The target is a nucleotidyltransferase from an unclassified member of Candidatus Dependentiae, and the binder is a nanobody. The site is a helical surface of mixed character. Acidic side chains dominate one stretch, with a lone arginine among them. Leucines, prolines and a valine offer greasy patches nearby, and a further helix adds basic and polar groups. A binder therefore has to satisfy the acids without giving up its hydrophobic footing, and must place each kind of side chain where the surface can use it.

Every structure here is modelled, and each substitution's effect on binding is judged by computation from the predicted interface; nothing has been measured at the bench. Residues are numbered sequentially along each chain.

Target sequence: MMKQDLKLVFDQLDHALTRLEEAVLQPKSQSRVEVDGTIQRFEFCIELFWKVLKKKLFDEYGIEVSGPKKVMQQAYASKLINDEKIWLKMLDDRNLTSHTYDEELADEIYHNIKKYVPFLRTELQQILLKNDEK

Starting nanobody: QVQLVETGGGLVQPGGSLRLSCTASGFTISNRYLTWYRQAPGKQRELVAVIADEDDSTNYTDSVRGRFTISRDNTKNMVYLQMNSLKPEDTAVYYCNVWLVPSWGQGTQVTVSS

This is the structural model for those sequences.
Amino acid sequence: MMKQDLKLVFDQLDHALTRLEEAVLQPKSQSRVEVDGTIQRFEFCIELFWKVLKKKLFDEYGIEVSGPKKVMQQAYASKLINDEKIWLKMLDDRNLTSHTYDEELADEIYHNIKKYVPFLRTELQQILLKNDEK
Amino acid sequence: QVQLVETGGGLVQPGGSLRLSCTASGFTISNRYLTWYRQAPGKQRELVAVIADEDDSTNYTDSVRGRFTISRDNTKNMVYLQMNSLKPEDTAVYYCNVWLVPSWGQGTQVTVSS
Repeated sequence: MMKQDLKLVFDQLDHALTRLEEAVLQPKSQSRVEVDGTIQRFEFCIELFWKVLKKKLFDEYGIEVSGPKKVMQQAYASKLINDEKIWLKMLDDRNLTSHTYDEELADEIYHNIKKYVPFLRTELQQILLKNDEK
Repeated sequence: QVQLVETGGGLVQPGGSLRLSCTASGFTISNRYLTWYRQAPGKQRELVAVIADEDDSTNYTDSVRGRFTISRDNTKNMVYLQMNSLKPEDTAVYYCNVWLVPSWGQGTQVTVSS
């Protein structure tokens, strides 16, 4: 089931999630570098997740969709992910990160990311488990 | 087969201590990134502590920093979480995790009550 290039992307995604896990545990500082770094790592994780899901939808189901929201909707319908609403909320937060000059918005996204991290780890584990080749 | 088994939970009074263990089988924990998560009743699972894969640097969620210590023993293939000055809000099922393991274990219950 898994192609060589999909395996490579899974390894990159696990590493990206590891870096996000490390970031959410860093103590806050007055410079707010840890907030900005956490948001950047979250953006990268979400981008990798939707690309992995897009590829699995095409490879395993023949489903070709464009854009992250449609990918998440189809991934949920295909039972590749557990909770469509949480994923769509994460995509909304990811889209809002381009406006993080607002510190209150950045703080809200940062706190949401802390709640998303355990969910993202569970989703990656499920995708890996379902990716048995036989 | 790859397994992680969490042990060491129990009932303890506030201010007490517990040491949780996570035994890995089917792979080695040397040079691996290791974590502890916890899940209180009716709550989402939350990340508690990490130990890095290369330099064993550690980090903790704010509510446990200074009270909990993650460590590993590569010769025994075990991960530990030393929990001191326990509070009722630490009551949860605790899970360990390692990079690329595809499932959560059963966890170990910690209950802090007077």

In the starting model, the CDR1 residue Tyr33 lies against target Thr18, Glu21 and Glu22. The CDR2 residues Val50 and Asn59 rest on target Leu25. In CDR3, Trp99 and Leu100 meet target Asp14, while framework residues Tyr37 and Trp104 reach target Arg121.

The first design carries Trp99Arg/Leu100Lys in CDR3, and the modelled interaction gets much weaker. In the starting nanobody, Trp99 hydrogen-bonds to target Asp14 and packs against it and His15, while Leu100 uses its backbone to hydrogen-bond to Asp14. The model finds no reliable placement for the pair, so there are no new contacts to read. Two added positive charges might be expected to suit the acids here, so the contacts leave the loss unexplained, and neither substitution can be blamed alone. The starting nanobody stays the incumbent.

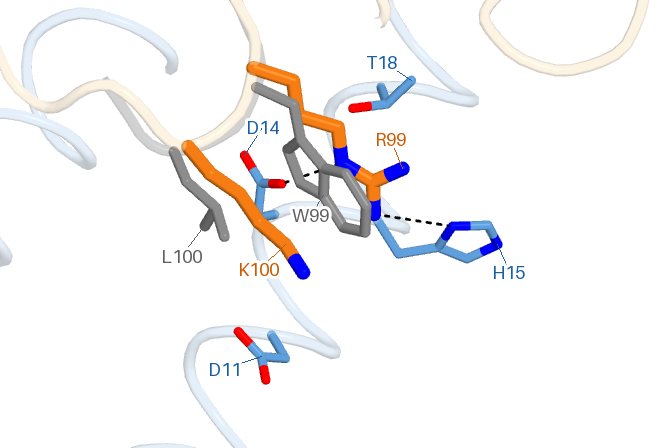
Close-up of Trp99Arg/Leu100Lys, with the old side chains in gray, the new ones in orange and target residues Asp11, Asp14, His15 and Thr18 in blue. The close-ups each come from a single predicted structure, whose polar contacts are dashed; the text follows the consensus of the predictions, so the two can differ.

Next comes Ala52Ser in CDR2, and its predicted effect is positive. Ala52 sits close to target Glu22 but does little there; Ser52 hydrogen-bonds to it. Nearby, binder Asp53 now forms a salt bridge with target Arg19, and binder Glu54 packs against the same arginine. A small hydroxyl probably suits this spot because it offers the glutamate a polar partner without adding much bulk. Ser52 is carried forward.

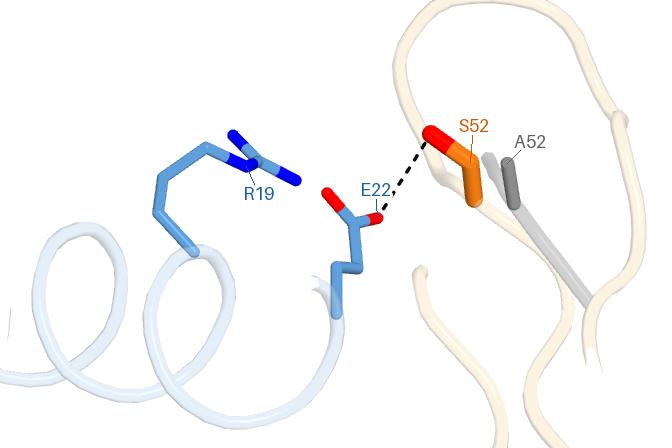
Close-up of Ala52Ser beside target residues Arg19 and Glu22.

Tyr33Trp, in CDR1, brings a predicted loss. Tyr33 packs on target Thr18, Glu21 and Glu22 and hydrogen-bonds to Glu21. Trp33 keeps that hydrogen bond and the packing on Thr18 and Glu22, but the hydrogen bond between Ser52 and Glu22 disappears, as does Glu54's packing on Arg19. The larger ring system may disturb the neighbouring CDR2 contacts. The incumbent keeps Tyr33.

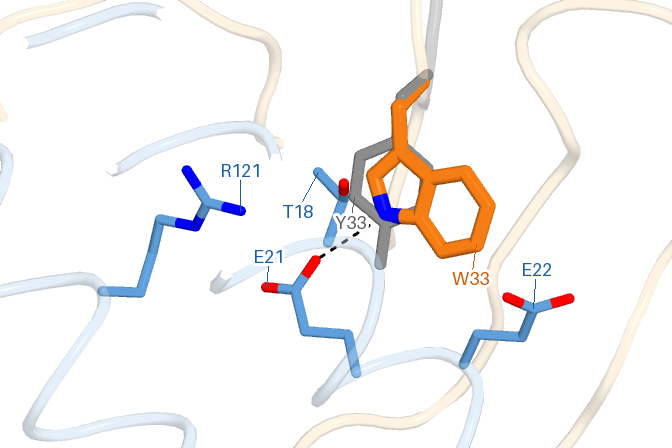
Close-up of Tyr33Trp with target residues Thr18, Glu21, Glu22 and Arg121.

The following design combines Tyr33His in CDR1 with Glu54Gly in CDR2, and the modelled interaction gets stronger. His33 still packs on target Thr18 and Glu22, and it hydrogen-bonds to both Glu21 and Glu22, where Tyr33 reached only Glu21. Glu54 had a salt bridge with target Arg19 but also sat near the like-charged Glu22; Gly54 makes no lasting contact with the target. A smaller, polar ring and one less negative charge both plausibly suit this acidic patch, though the pair was tried together and the credit cannot be divided. Both substitutions join the incumbent.

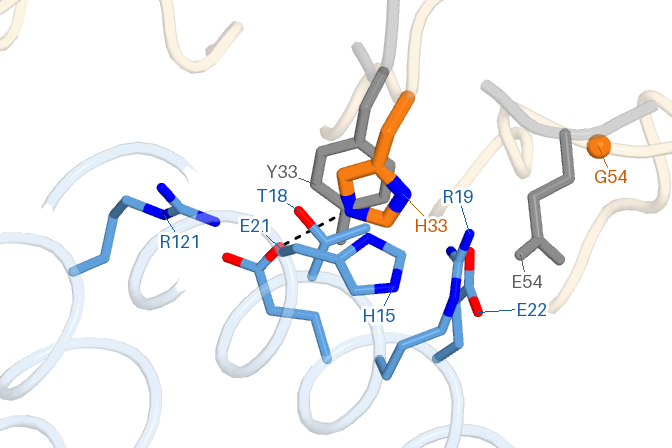
Close-up of Tyr33His/Glu54Gly with target residues His15, Thr18, Arg19, Glu21, Glu22 and Arg121.

Trp99Leu returns to CDR3, and the predicted effect is negative. In the incumbent's model, Trp99 packs across target Phe10, Asp11, Asp14 and Leu128. Leu99 retains only the packing on Asp14. The shorter side chain likely covers too little of the surface and has no polar group to offer the aspartates in exchange. Trp99 stays.

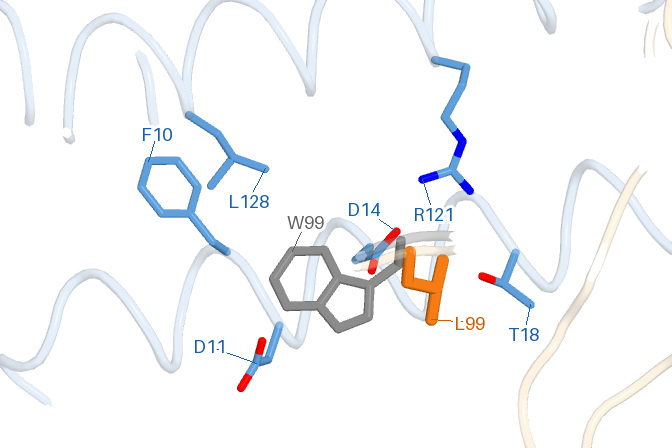
Close-up of Trp99Leu with target residues Phe10, Asp11, Asp14, Thr18, Arg121 and Leu128.

Val50Lys in CDR2 is paired with Ser103Ala in CDR3, and the result is a large predicted loss. Val50 packs on target Leu25, whereas Ser103 merely sits near Gln125. The variant has no dependable modelled pose. A charged lysine is a poor replacement for valine against a leucine, which makes it the likelier culprit, but the design does not separate the two. Neither is kept.

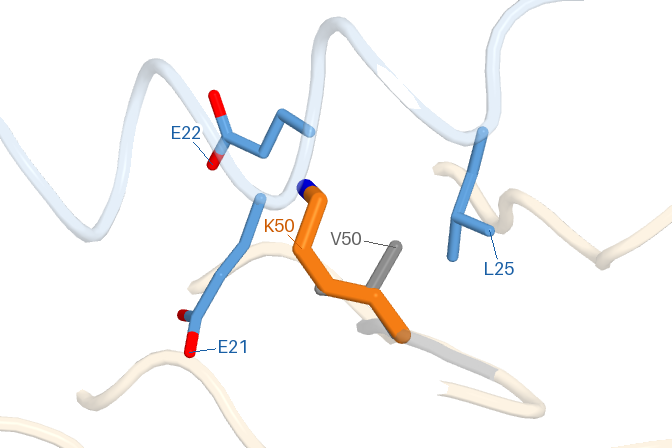
Close-up of Val50Lys, laid onto the earlier design's pose, with target residues Glu21, Glu22 and Leu25.

With Asp53Gln in CDR2, the modelled interaction is essentially unchanged. Asp53 forms a salt bridge with target Arg19 while lying near the like-charged Glu22. Gln53 gives up the salt bridge and has only a slight contact with Glu22. Removing the charge may cost an attraction and relieve a repulsion at once, leaving little net effect. Asp53 remains.

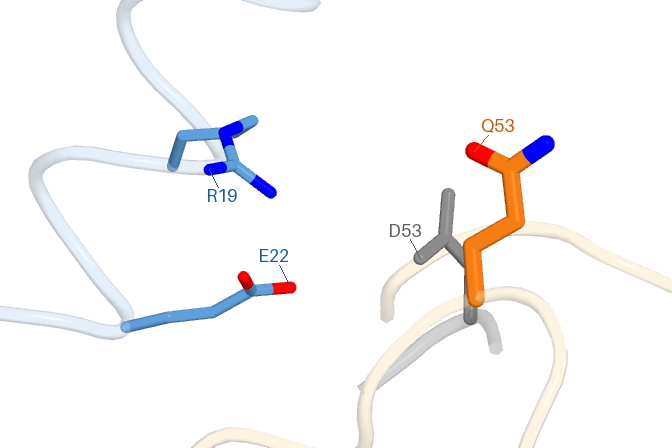
Close-up of Asp53Gln with target residues Arg19 and Glu22.

Ser103Asn, in CDR3, also leaves the prediction about where it was. Ser103 lies at the edge of target Gln125; Asn103 touches Gln125 and Leu129 just as lightly. One small polar side chain replaces another without forming a firm contact, so a flat result is unsurprising. The incumbent keeps Ser103.

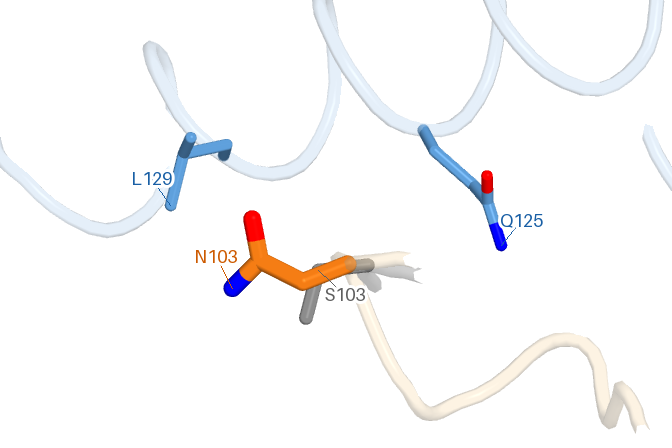
Close-up of Ser103Asn with target residues Gln125 and Leu129.

Ser52Phe, in CDR2, produces a large predicted loss. The incumbent's Ser52 hydrogen-bonds to target Glu22. Phenylalanine cannot make that bond through its side chain, and it brings a bulky hydrophobic ring to a charged neighbourhood, which probably explains much of the damage. The model gives no trustworthy pose from which to check this. Ser52 is retained.

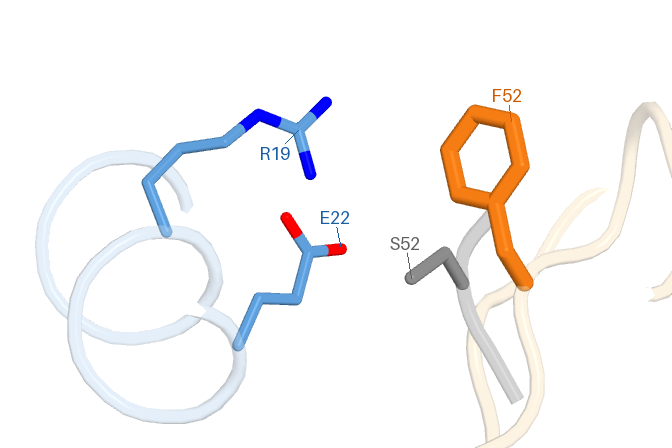
Close-up of Ser52Phe, laid onto the earlier design's pose, with target residues Arg19 and Glu22.

Asp53Tyr, at the neighbouring CDR2 position, yields neither a predicted gain nor a loss. Tyr53 abandons the salt bridge with target Arg19 and finds no stable target contact of its own. His33 shifts as well, exchanging its hydrogen bonds with Glu21 and Glu22 for one with His15, and binder Gln44 gains a hydrogen bond to the backbone of target Lys115. These gains and losses may offset one another. Asp53 stays in place.

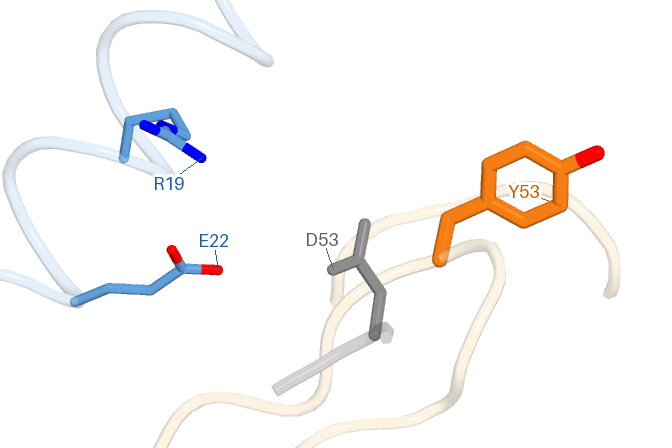
Close-up of Asp53Tyr with target residues Arg19 and Glu22.

Thr35Ala, in CDR1, makes the modelled interaction much weaker. Yet Thr35 only grazes target Glu21, and Ala35 simply loses that marginal contact. So small a change at the interface does not account for so large an effect. The missing hydroxyl may matter within the nanobody itself, but the contacts cannot show it. Thr35 is kept.

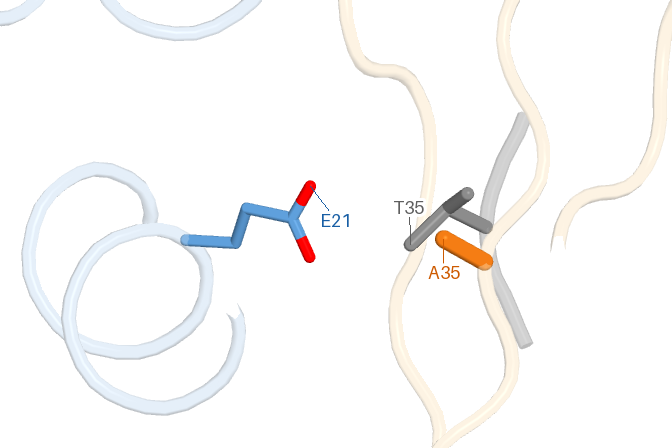
Close-up of Thr35Ala with target residue Glu21.

Asn59Phe, in CDR2, leaves the predicted strength level. Asn59 packs on target Leu25; Phe59 covers Leu25 and extends to Glu22 and Gln26, while His33 loses its contacts with Glu22. The extra aromatic surface seems to earn little, perhaps because much of what it newly meets is charged or polar. The incumbent retains Asn59.

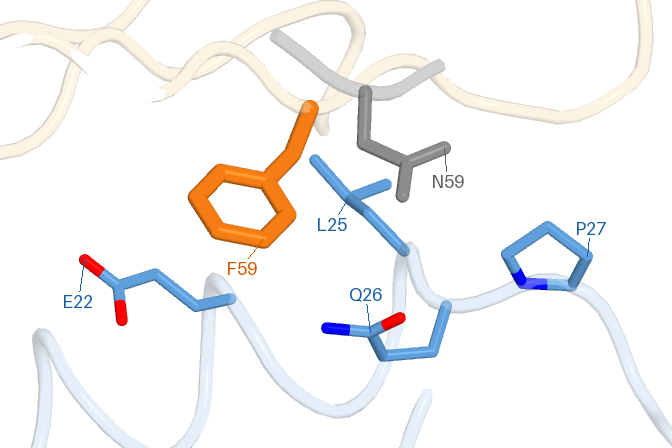
Close-up of Asn59Phe with target residues Glu22, Leu25, Gln26 and Pro27.

Asn59Gly goes the other way in size, and again the prediction hardly moves. Without a side chain, Gly59 keeps only a faint contact with target Leu25. The packing made by Asn59 therefore appears to contribute little. Asn59 stays.

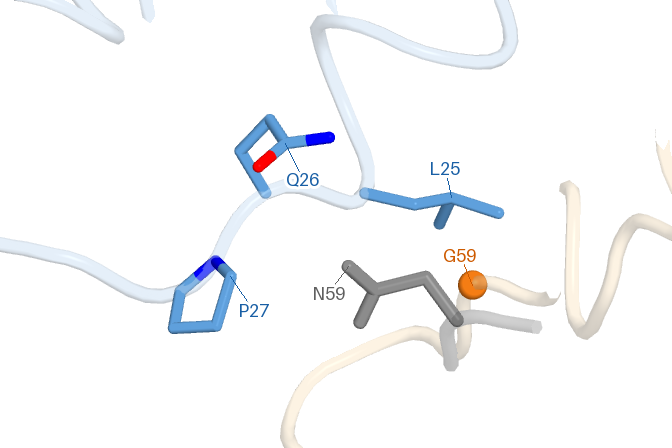
Close-up of Asn59Gly with target residues Leu25, Gln26 and Pro27.

Trp99Arg is now made by itself in CDR3, with Leu100 intact, and there is a predicted gain. Trp99's packing on target Phe10, Asp11, Asp14 and Leu128 gives way to salt bridges with Asp11 and Asp14, a hydrogen bond to the backbone of Asp11, and packing on Asp14, His15 and Thr18. Leu100 also recovers its backbone hydrogen bond to Asp14. A positive charge between two aspartates is a natural match, and that likely outweighs the lost aromatic packing. The earlier failure of Arg99 alongside Lys100 hints that Leu100 matters, although the rest of the nanobody had changed by now. Arg99 enters the incumbent.

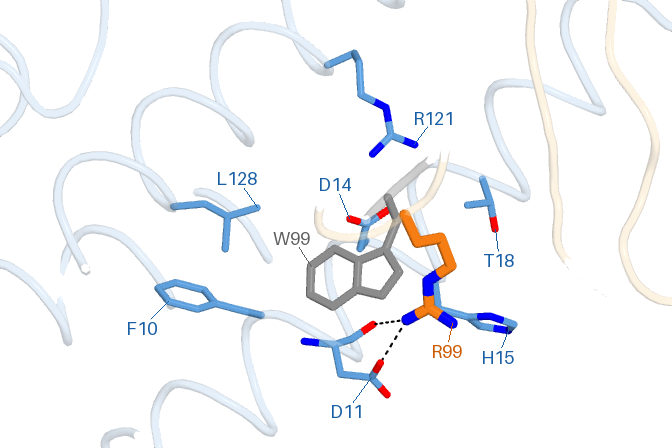
Close-up of Trp99Arg with target residues Phe10, Asp11, Asp14, His15, Thr18, Arg121 and Leu128.

Ser52Arg, in CDR2, has no appreciable predicted effect. Ser52 hydrogen-bonds to and packs on target Glu22. Arg52 keeps the packing and forms a salt bridge with Glu22, but it also comes near the like-charged Arg19. That repulsion may cancel the benefit of the new attraction. Ser52 remains.

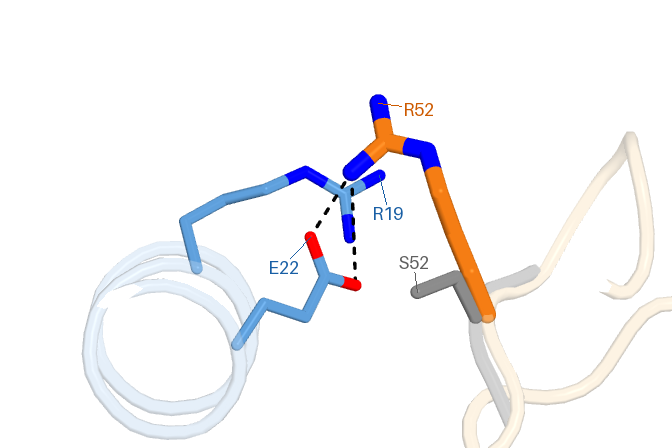
Close-up of Ser52Arg with target residues Arg19 and Glu22.

For Asp53Leu, also in CDR2, the predicted loss is large. Leu53 forfeits the salt bridge with target Arg19 and only skims Glu22. Arg99 meanwhile loses its hydrogen bond to the Asp11 backbone and its packing on His15 and Thr18. Losing the salt bridge cannot be the whole story, since Gln53 and Tyr53 lost it without penalty, albeit before Arg99 was present. A purely hydrophobic side chain beside charged residues is the more plausible problem. Asp53 is kept.

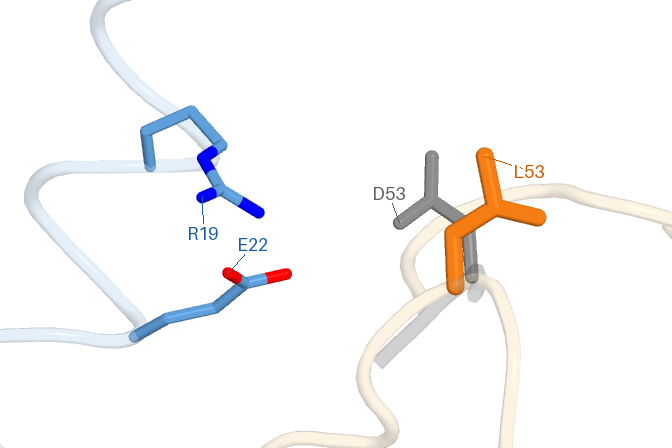
Close-up of Asp53Leu with target residues Arg19 and Glu22.

Asn59Phe is made once more, now in the presence of Arg99, and the modelled interaction holds steady. Phe59 again adds packing on target Glu22 and Gln26 to that on Leu25. As before, the wider contact seems to bring no real advantage on this partly polar surface. Asn59 stays.

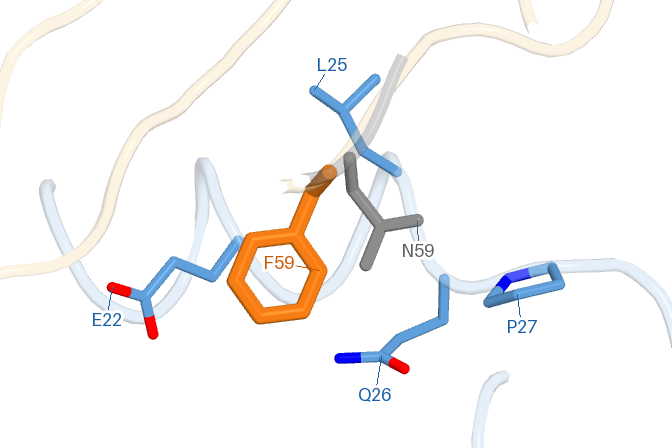
Close-up of Asn59Phe, in the nanobody carrying Arg99, with target residues Glu22, Leu25, Gln26 and Pro27.

The best design overall is thus the incumbent with Tyr33His, Ala52Ser, Glu54Gly and Trp99Arg, and its modelled interaction is much stronger than that of the starting nanobody.

Final nanobody: QVQLVETGGGLVQPGGSLRLSCTASGFTISNRHLTWYRQAPGKQRELVAVISDGDDSTNYTDSVRGRFTISRDNTKNMVYLQMNSLKPEDTAVYYCNVRLVPSWGQGTQVTVSS

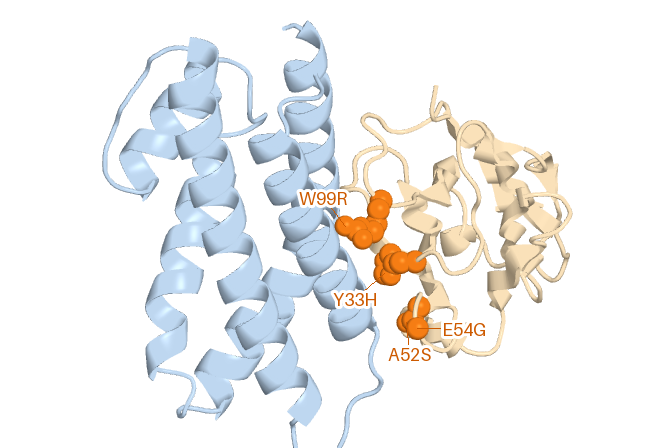
The whole final complex, with the target in pale blue, the nanobody in pale orange and the side chains that differ from the start as orange spheres.

For this target, the predictions favor a binder that answers the acids precisely and keeps its hydrophobic contacts where the surface is greasy. Position 99 is best served by arginine facing target Asp11 and Asp14; leucine there is too little. Leu100 is worth preserving beside it, though the evidence comes only from a paired change. Position 52 wants a small polar side chain near Glu22: serine does well, arginine merely matches it, and phenylalanine should be avoided. At position 33, histidine can engage Glu21 and Glu22, but its benefit is not separated from that of Gly54, and tryptophan is disfavored.

Position 50 should probably stay hydrophobic against Leu25, with the caution that lysine was tested only alongside Ala103. Position 53 accepts aspartate, glutamine or tyrosine, but not leucine. Position 59 tolerates side chains from glycine to phenylalanine, so it offers little leverage. Thr35 deserves to be left alone, even though its few target contacts do not reveal why.